# Nanobody variants against RelE

The target is the bacterial addiction module toxin RelE.

Target sequence: MDEWKFNITDRGKADLKSLDAEVWQRVLEKLHWFTENFGKLAPIPLGGEWRGFFKLRVGDWRIVYEINHPERIITVHAIDKRDKVYKKRR

Starting nanobody, numbered sequentially along the chain: QLQLVESGGGLVQAGGSMRLSCAASGTITRYIMGWHRQAPGKQRELVAKIFHEYELYDDSVKGRFTISRDNTKNTVYLQMNSLKVEDTAVYYCAADPGNGGDLDYWGQGTQVTVSS

A model of the two together, with the target as the first chain:
């Protein structure tokens, strides 16, 4: 089992706090699972303004993250809803 | 199996404060810990959840209640300030192991009664 860890940026924490309770729990459960299994997974890259970043899906929600391979750290930068009208500052 | 025992409930005057404790029979760090409450004639509702440093509160208690944990004592706390009569309920501690679905472990509850 790879020993990956995650942290969350201030923006990511604000996004997390804005979620309703069910989504909040599902996102955190997914992140926990994702870091425990990261070495077995292929990251899905993003383009455009998020070039160099990756996505992880939780239902209708998207977790935007970056990878630090030397330190084995996954950093969550944003959590937003796909195809939804923007409600938060970018 | 994880066992949860709540304590600290009782009678308190409106505007007062109370701290609930939830003692777990084992390590709590991997669980999403939470407090729920059930008032007479109402359905059980979420009060607060905590996972590592991430806290979530129901709108009705934001700014008044604080969830916290002490991993060395395997204990979760709910600090309740500025209590209102509508906070009267049985308060339940819950532990969700994650990736397994609904909350799986519940305590028996502790009564909080807020009088005017």
């Amino acid at each position: 089992m790879d020993e990956w860890k995650f942290n969350i940026t201030d923006r990511g924490k604000a996004d997390l706090k804005s979620l309703d309770a069910e989504v909040w729990q599902r996102v955190l459960e997914k992140l926990h699972w994702f870091t425990e299994n990261f070495g077995k997974l292929a990251p899905i890259p993003l383009g455009g303004e998020w070039r160099g970043f990756f996505k992880l899906r939780v239902g209708d929600w998207r977790i935007v993250y970056e990878i630090n391979h030397p330190e084995r750290i996954i950093t969550v930068h944003a959590i937003d809803k796909r195809d939804k009208v923007y409600k938060k500052r970018r | 199996q994880l066992q949860l025992v709540e304590s600290g409930g009782g009678l308190v005057q409106a505007g007062g404060s109370m701290r609930l404790s939830c003692a777990a029979s084992g390590t709590i760090t991997r669980y999403i810990m939470g407090w729920h409450r059930q008032a007479p004639g109402k359905q059980r509702e979420l009060v607060a959840k905590i996972f590592h440093e991430y806290e979530l509160y129901d709108d009705s208690v934001k700014g008044r209640f604080t969830i916290s944990r002490d991993n060395t004592k395997n204990t979760v706390y709910l600090q309740m300030n500025s209590l209102k009569v509508e906070d009267t309920a049985v308060y339940y501690c819950a532990a969700d192991p994650g990736n397994g679905g609904d909350l799986d472990y519940w305590g028996q509850g502790t009564q909080v009664t807020v009088s005017s």

Every structure and binding outcome here comes from computational prediction rather than measurement.

## 1. Tryptophan in place of Asn99

Asn99, in the nanobody's CDR3, only grazes RelE's Glu29. Is predicted binding weaker or stronger with tryptophan here?

Neither, so the starting design remains the current lead. Tryptophan rests against RelE's Trp33, but this extra contact apparently adds little.

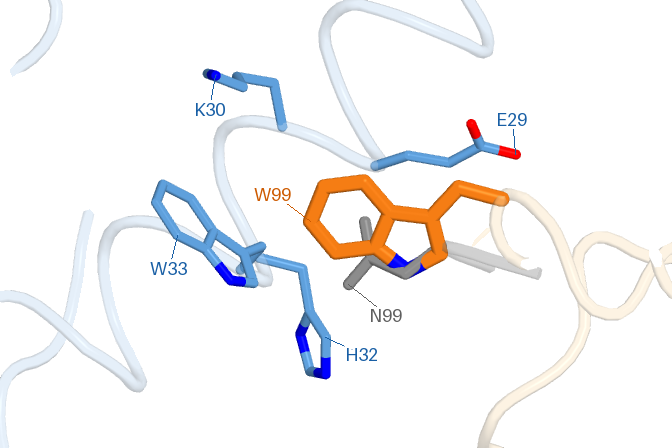
Tryptophan (orange) in place of Asn99 (gray), with RelE's Glu29, Lys30, His32 and Trp33 (blue). The close-ups each come from a single predicted structure, whose polar contacts are dashed; some don't hold up in repeat predictions, and the text doesn't count them.

## 2. Lysine in place of Glu55

Glu55, in CDR2, brushes RelE's Trp24. Where does the lysine mutation belong: stronger binder, weaker binder or no change?

Weaker binder, by prediction, and it is dropped. No reliable binding pose emerges. The charge reversal may be unfavourable, but the contacts do not explain the loss.

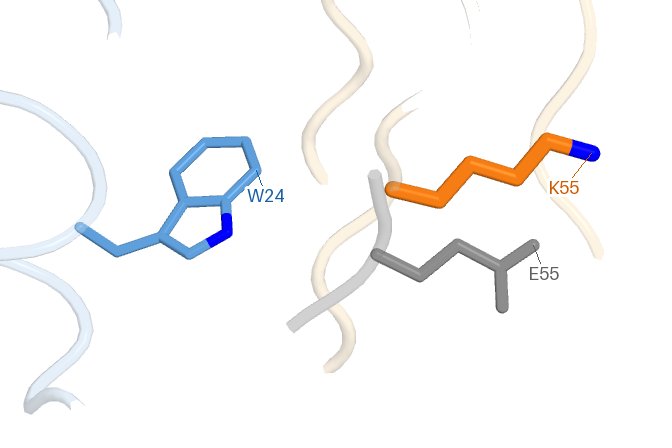
Lysine in place of Glu55, with RelE's Trp24.

## 3. Aspartate in place of Asn99

The nanobody's Asn99 lies just within reach of RelE's Glu29. Is a design with aspartate here expected to hold the target more firmly than the current lead does?

No, less firmly, so asparagine stays. The pose is uncertain, but a negative charge near Glu29 plausibly brings a repulsion that neutral side chains avoid.

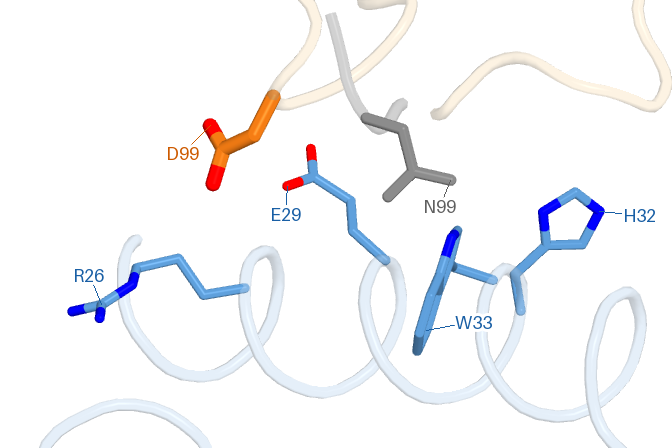
Aspartate in place of Asn99, with RelE's Arg26, Glu29, His32 and Trp33.

## 4. Phenylalanine in place of Ile50

Ile50, in CDR2, makes marginal contact with RelE's Trp24. How would you characterise the effect of phenylalanine here?

Unfavourable: predicted binding suffers, and isoleucine is kept. The design cannot be placed on RelE with confidence. The larger ring may disturb the nanobody's neighbouring Lys49 and Phe51, which both contact the target.

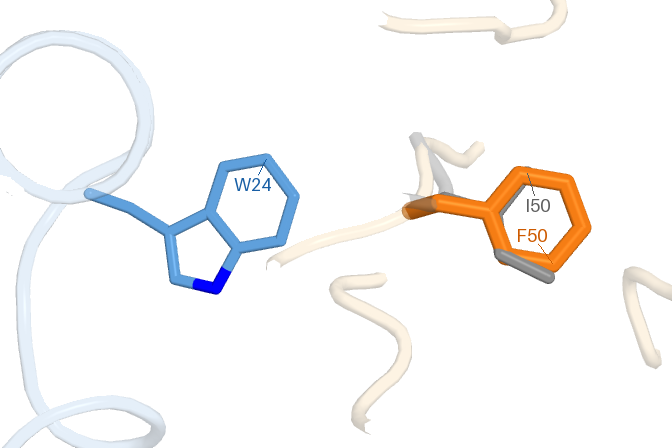
Phenylalanine in place of Ile50, overlaid on the current lead's pose, with RelE's Trp24.

## 5. Tyrosine in place of Asp96

Asp96, in CDR3, hydrogen-bonds to RelE's Gln25 and sits near its Glu29. For binding, is tyrosine an upgrade or a downgrade?

A predicted upgrade, and this design becomes the current lead. Tyrosine lies against Gln25, giving up the hydrogen bond, while the nanobody's Phe51 gains contact with RelE's Phe6. Ring packing and relief of the repulsion with Glu29 may both contribute.

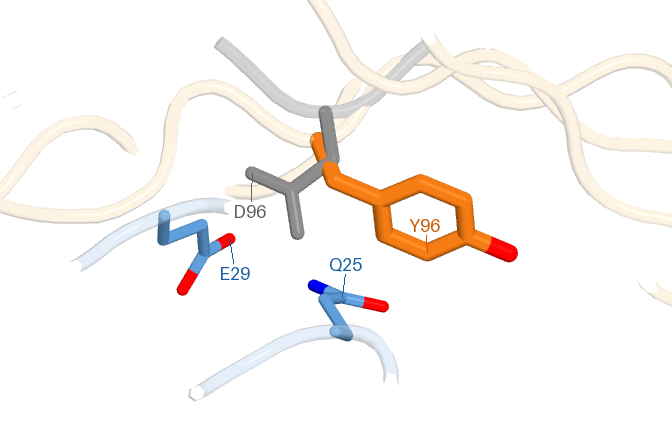
Tyrosine in place of Asp96, with RelE's Gln25 and Glu29.

## 6. Arginine in place of Asn99

In the current lead, Asn99 has no persistent contact with RelE. Is arginine tolerated without loss of affinity?

Yes, with predicted affinity about the same, and the mutation is not adopted. Arginine finds no lasting partner either, which probably explains why its positive charge brings no benefit.

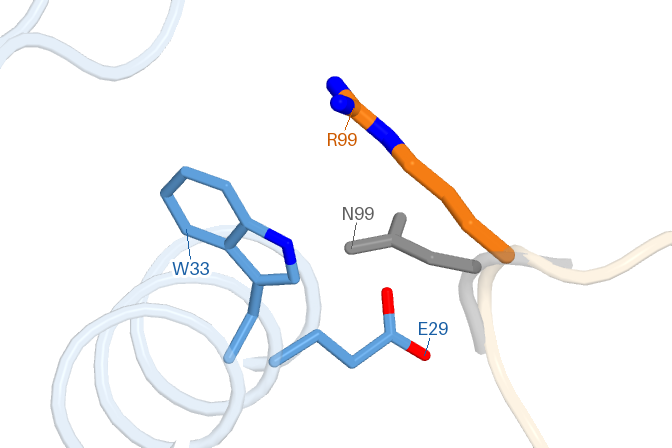
Arginine in place of Asn99, with RelE's Glu29 and Trp33.

## 7. Glutamine in place of Lys49

Lys49, in CDR2, leans on RelE's Trp24 and hydrogen-bonds to its Gln25. Does glutamine make a weaker or a stronger binder?

Weaker in the prediction, so lysine stays. No dependable pose is found. Glutamine can form hydrogen bonds too, but it is shorter and uncharged, and may be unable to serve both partners at once.

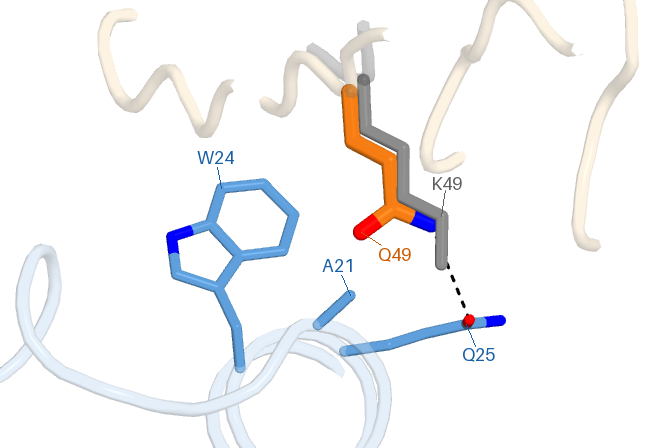
Glutamine in place of Lys49, with RelE's Ala21, Trp24 and Gln25.

## 8. Valine in place of Tyr96

The nanobody's Tyr96 rests on RelE's Gln25. Which bin fits the valine mutation: stronger binder, weaker binder or no change?

A far weaker binder, as computed, and tyrosine is retained. The complex has no trustworthy pose. Valine is also uncharged, so merely avoiding an acid here seems insufficient; its short, branched side chain probably cannot replace a ring.

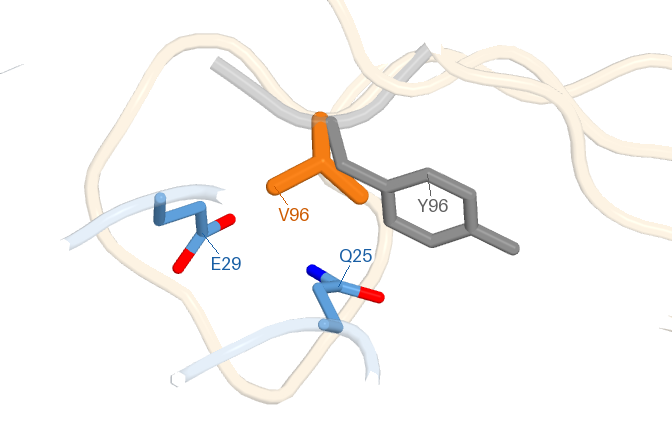
Valine in place of Tyr96, overlaid on the current lead's pose, with RelE's Gln25 and Glu29.

## 9. Aspartate in place of Glu53

Glu53, in CDR2, forms a salt bridge with RelE's Lys13. Does aspartate leave the target bound more firmly?

No, about as firmly in the model, and glutamate stays. The shorter acid loses the bridge and gains no stable contact, suggesting that this charge pair contributes little, as is common for salt bridges exposed to water.

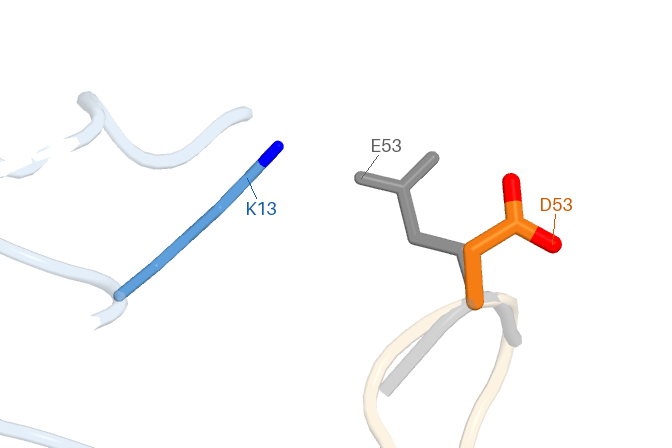
Aspartate in place of Glu53, with RelE's Lys13.

## 10. Glycine in place of Tyr54

Tyr54, in CDR2, nestles among RelE's Phe6, Ile8, Lys13, Leu16 and Leu28. What is the effect of glycine on binding?

Strongly unfavourable: predicted binding falls sharply, and the mutation is discarded. The pose becomes uncertain. Removing the side chain presumably leaves a largely hydrophobic patch uncovered, and glycine may also loosen the loop.

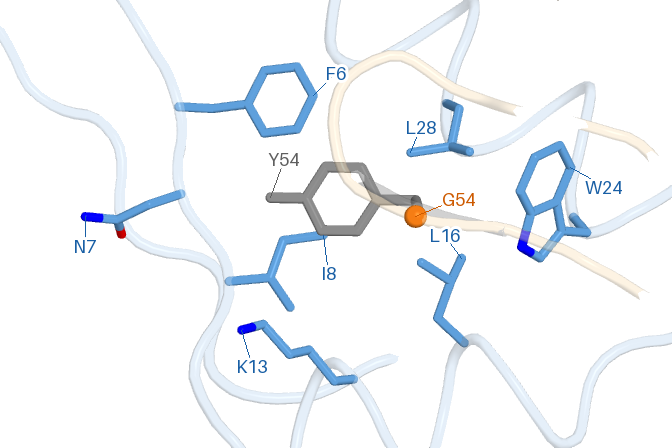
Glycine in place of Tyr54, overlaid on the current lead's pose, with RelE's Phe6, Ile8, Lys13, Leu16 and Leu28.

## 11. Threonine in place of Phe51

Phe51, in CDR2, presses against RelE's Phe6, Leu28 and His32. Is the threonine design an upgrade or a downgrade?

A large downgrade in predicted binding, so phenylalanine remains. No convincing arrangement of the complex appears. Small, polar threonine probably cannot cover the nonpolar surface that the ring spans.

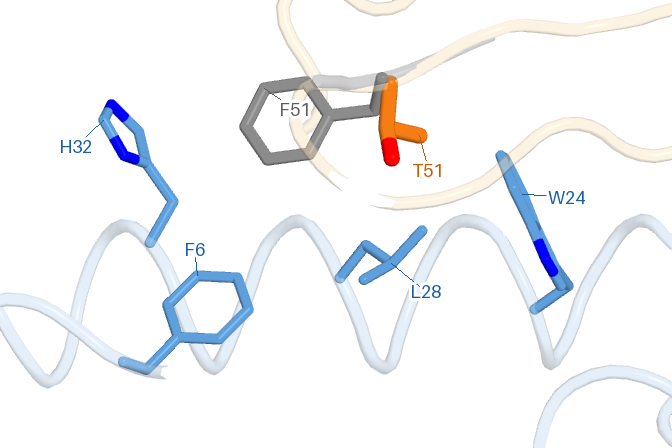
Threonine in place of Phe51, overlaid on the current lead's pose, with RelE's Phe6, Trp24, Leu28 and His32.

## 12. Threonine in place of Tyr54

The nanobody's Tyr54 covers RelE's Phe6, Ile8, Lys13, Leu16 and Leu28. Is threonine, which also carries a hydroxyl, tolerated without loss of affinity?

No, much of the predicted affinity is lost, and tyrosine stays. As with glycine, there is no reliable pose. Together, the two mutations suggest that this site needs the ring's bulk, for which a hydroxyl is no substitute.

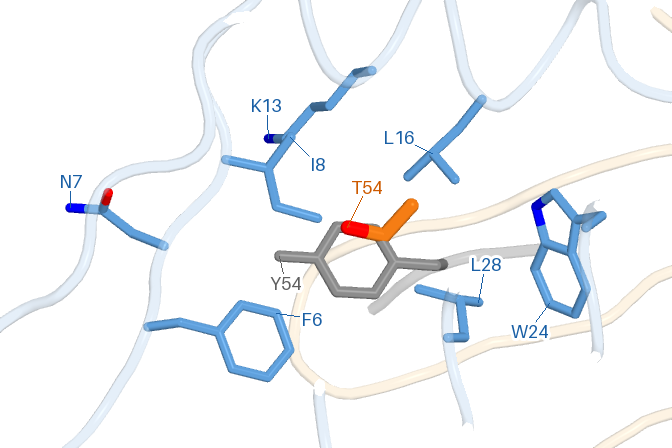
Threonine in place of Tyr54, with RelE's Phe6, Ile8, Lys13, Leu16 and Leu28.

## 13. Phenylalanine in place of Tyr96

The nanobody's Tyr96 lies against RelE's Gln25. Is binding weaker or stronger with phenylalanine?

Neither, by prediction, and the current lead keeps tyrosine. Phenylalanine also rests on Gln25. Set beside aspartate and valine, this suggests that the aromatic ring matters and its hydroxyl is dispensable.

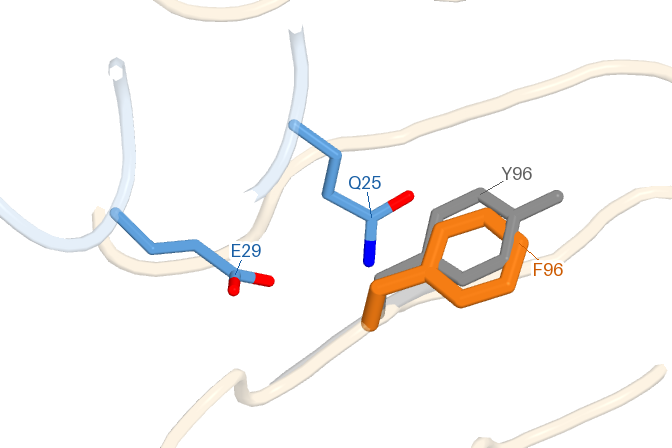
Phenylalanine in place of Tyr96, with RelE's Gln25 and Glu29.

## 14. Leucine in place of Gly98

Gly98, in CDR3, scarcely reaches RelE's Glu29. How would you sort the leucine mutation: stronger binder, weaker binder or no change?

Stronger binder, as modelled, and it becomes the current lead. Leucine settles against RelE's Glu29 and His32, while the nanobody's Ile32 loses contact with the former and its Phe51 with the latter. The surface that leucine buries apparently outweighs those losses.

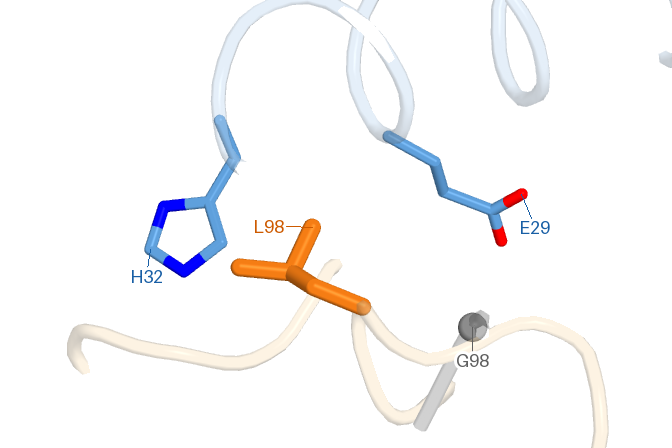
Leucine in place of Gly98, with RelE's Glu29 and His32.

## 15. Phenylalanine in place of Leu56

Leu56, in CDR2, sits against RelE's Ala21 and Trp24. Would a design with phenylalanine hold the target more firmly than the current lead does?

Yes, more firmly in the prediction, and this design takes the lead. Phenylalanine keeps both contacts and also reaches RelE's Asp20. Its broad ring probably covers this surface more fully and suits the aromatic Trp24.

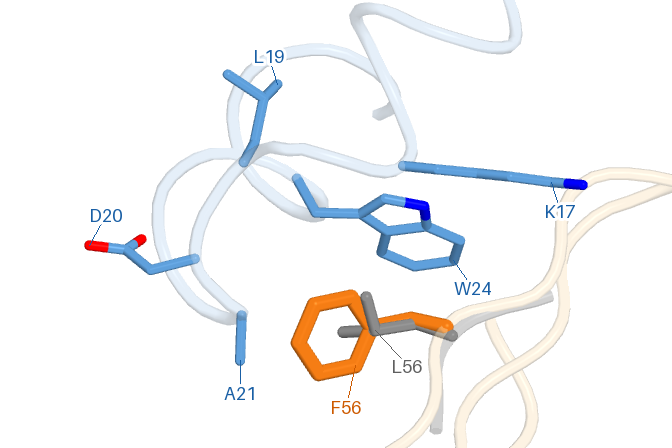
Phenylalanine in place of Leu56, with RelE's Asp20, Ala21 and Trp24.

## 16. Valine in place of Glu55

The nanobody's Glu55 still only skims RelE's Trp24. How does valine affect binding?

The effect is neutral: predicted binding is essentially unaltered, and glutamate stays. Valine's contact with Trp24 is just as slight. The negative charge thus seems unnecessary, so the earlier loss may reflect lysine's positive charge.

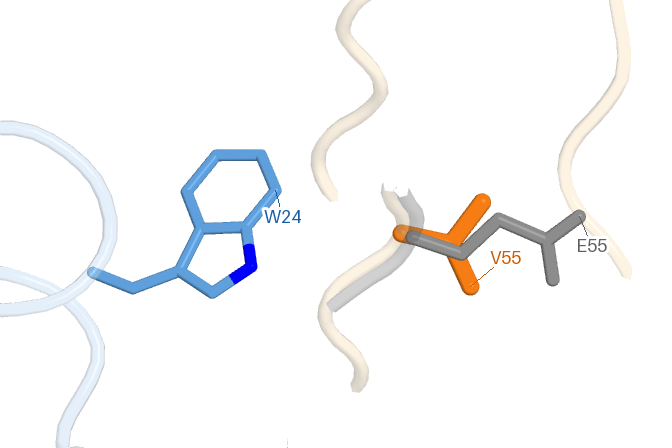
Valine in place of Glu55, with RelE's Trp24.

## 17. Methionine in place of Phe56

The nanobody's Phe56 contacts RelE's Asp20, Ala21 and Trp24. Is methionine an upgrade or a downgrade?

A downgrade in computed binding, so phenylalanine is kept. Like leucine, methionine touches Ala21 and Trp24 but misses Asp20. A flat ring seems to fit here better than either nonaromatic chain.

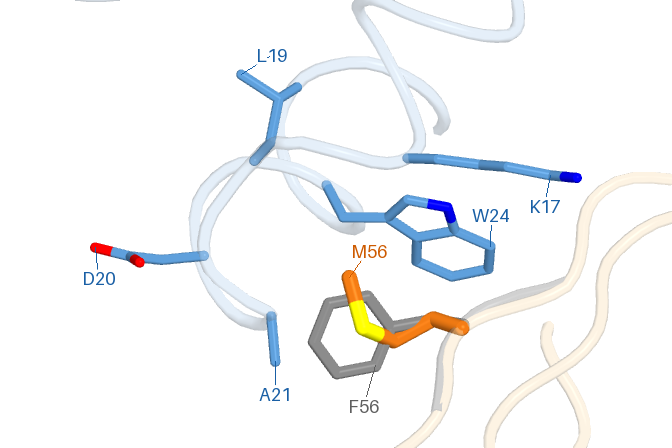
Methionine in place of Phe56, with RelE's Asp20, Ala21 and Trp24.

## The resulting design

The best design overall carries tyrosine in place of Asp96, leucine in place of Gly98 and phenylalanine in place of Leu56. It is predicted to bind far better than the starting nanobody, although confidence in its modelled interface is only moderate.

Final sequence: QLQLVESGGGLVQAGGSMRLSCAASGTITRYIMGWHRQAPGKQRELVAKIFHEYEFYDDSVKGRFTISRDNTKNTVYLQMNSLKVEDTAVYYCAAYPLNGGDLDYWGQGTQVTVSS

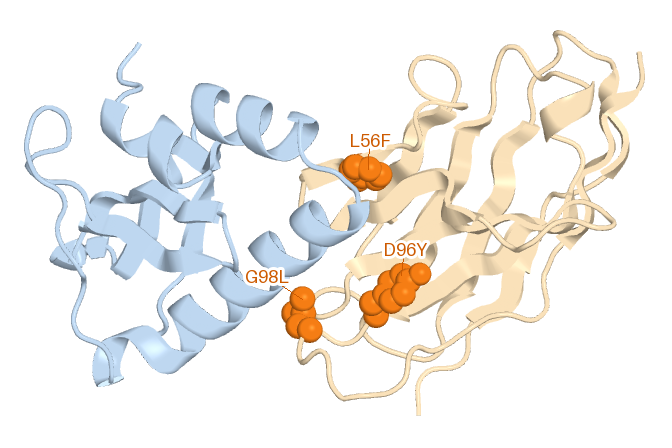
The whole final complex, with RelE in pale blue, the nanobody in pale orange and its mutated side chains (Phe56, Tyr96 and Leu98) as orange spheres.

## What RelE wants from a binder

The predictions favour an aromatic CDR2. Tyr54 covers RelE's hydrophobic patch of Phe6, Ile8, Leu16 and Leu28, Phe51 shares part of that patch, and Phe56 lies over RelE's Asp20, Ala21 and Trp24. The nanobody's long Lys49 rests on Trp24 and hydrogen-bonds to RelE's Gln25. Ile32 in CDR1 touches the same pair, though no design tests it.

In CDR3, the predictions favour leucine over glycine at position 98, against RelE's His32, and tyrosine or phenylalanine at 96. Tyr96 is not among the final design's main contacts, so part of its role may be indirect.

The mutations to avoid, by these predictions, are small side chains at nanobody positions 51, 54 and 96, and aspartate at 96 or 99, near RelE's Glu29. Glutamine at 49, phenylalanine at 50, lysine at 55 and methionine at 56 also weaken predicted binding. Positions 53, 55 and 99 accept some substitutions, but none of those tried brings a predicted gain.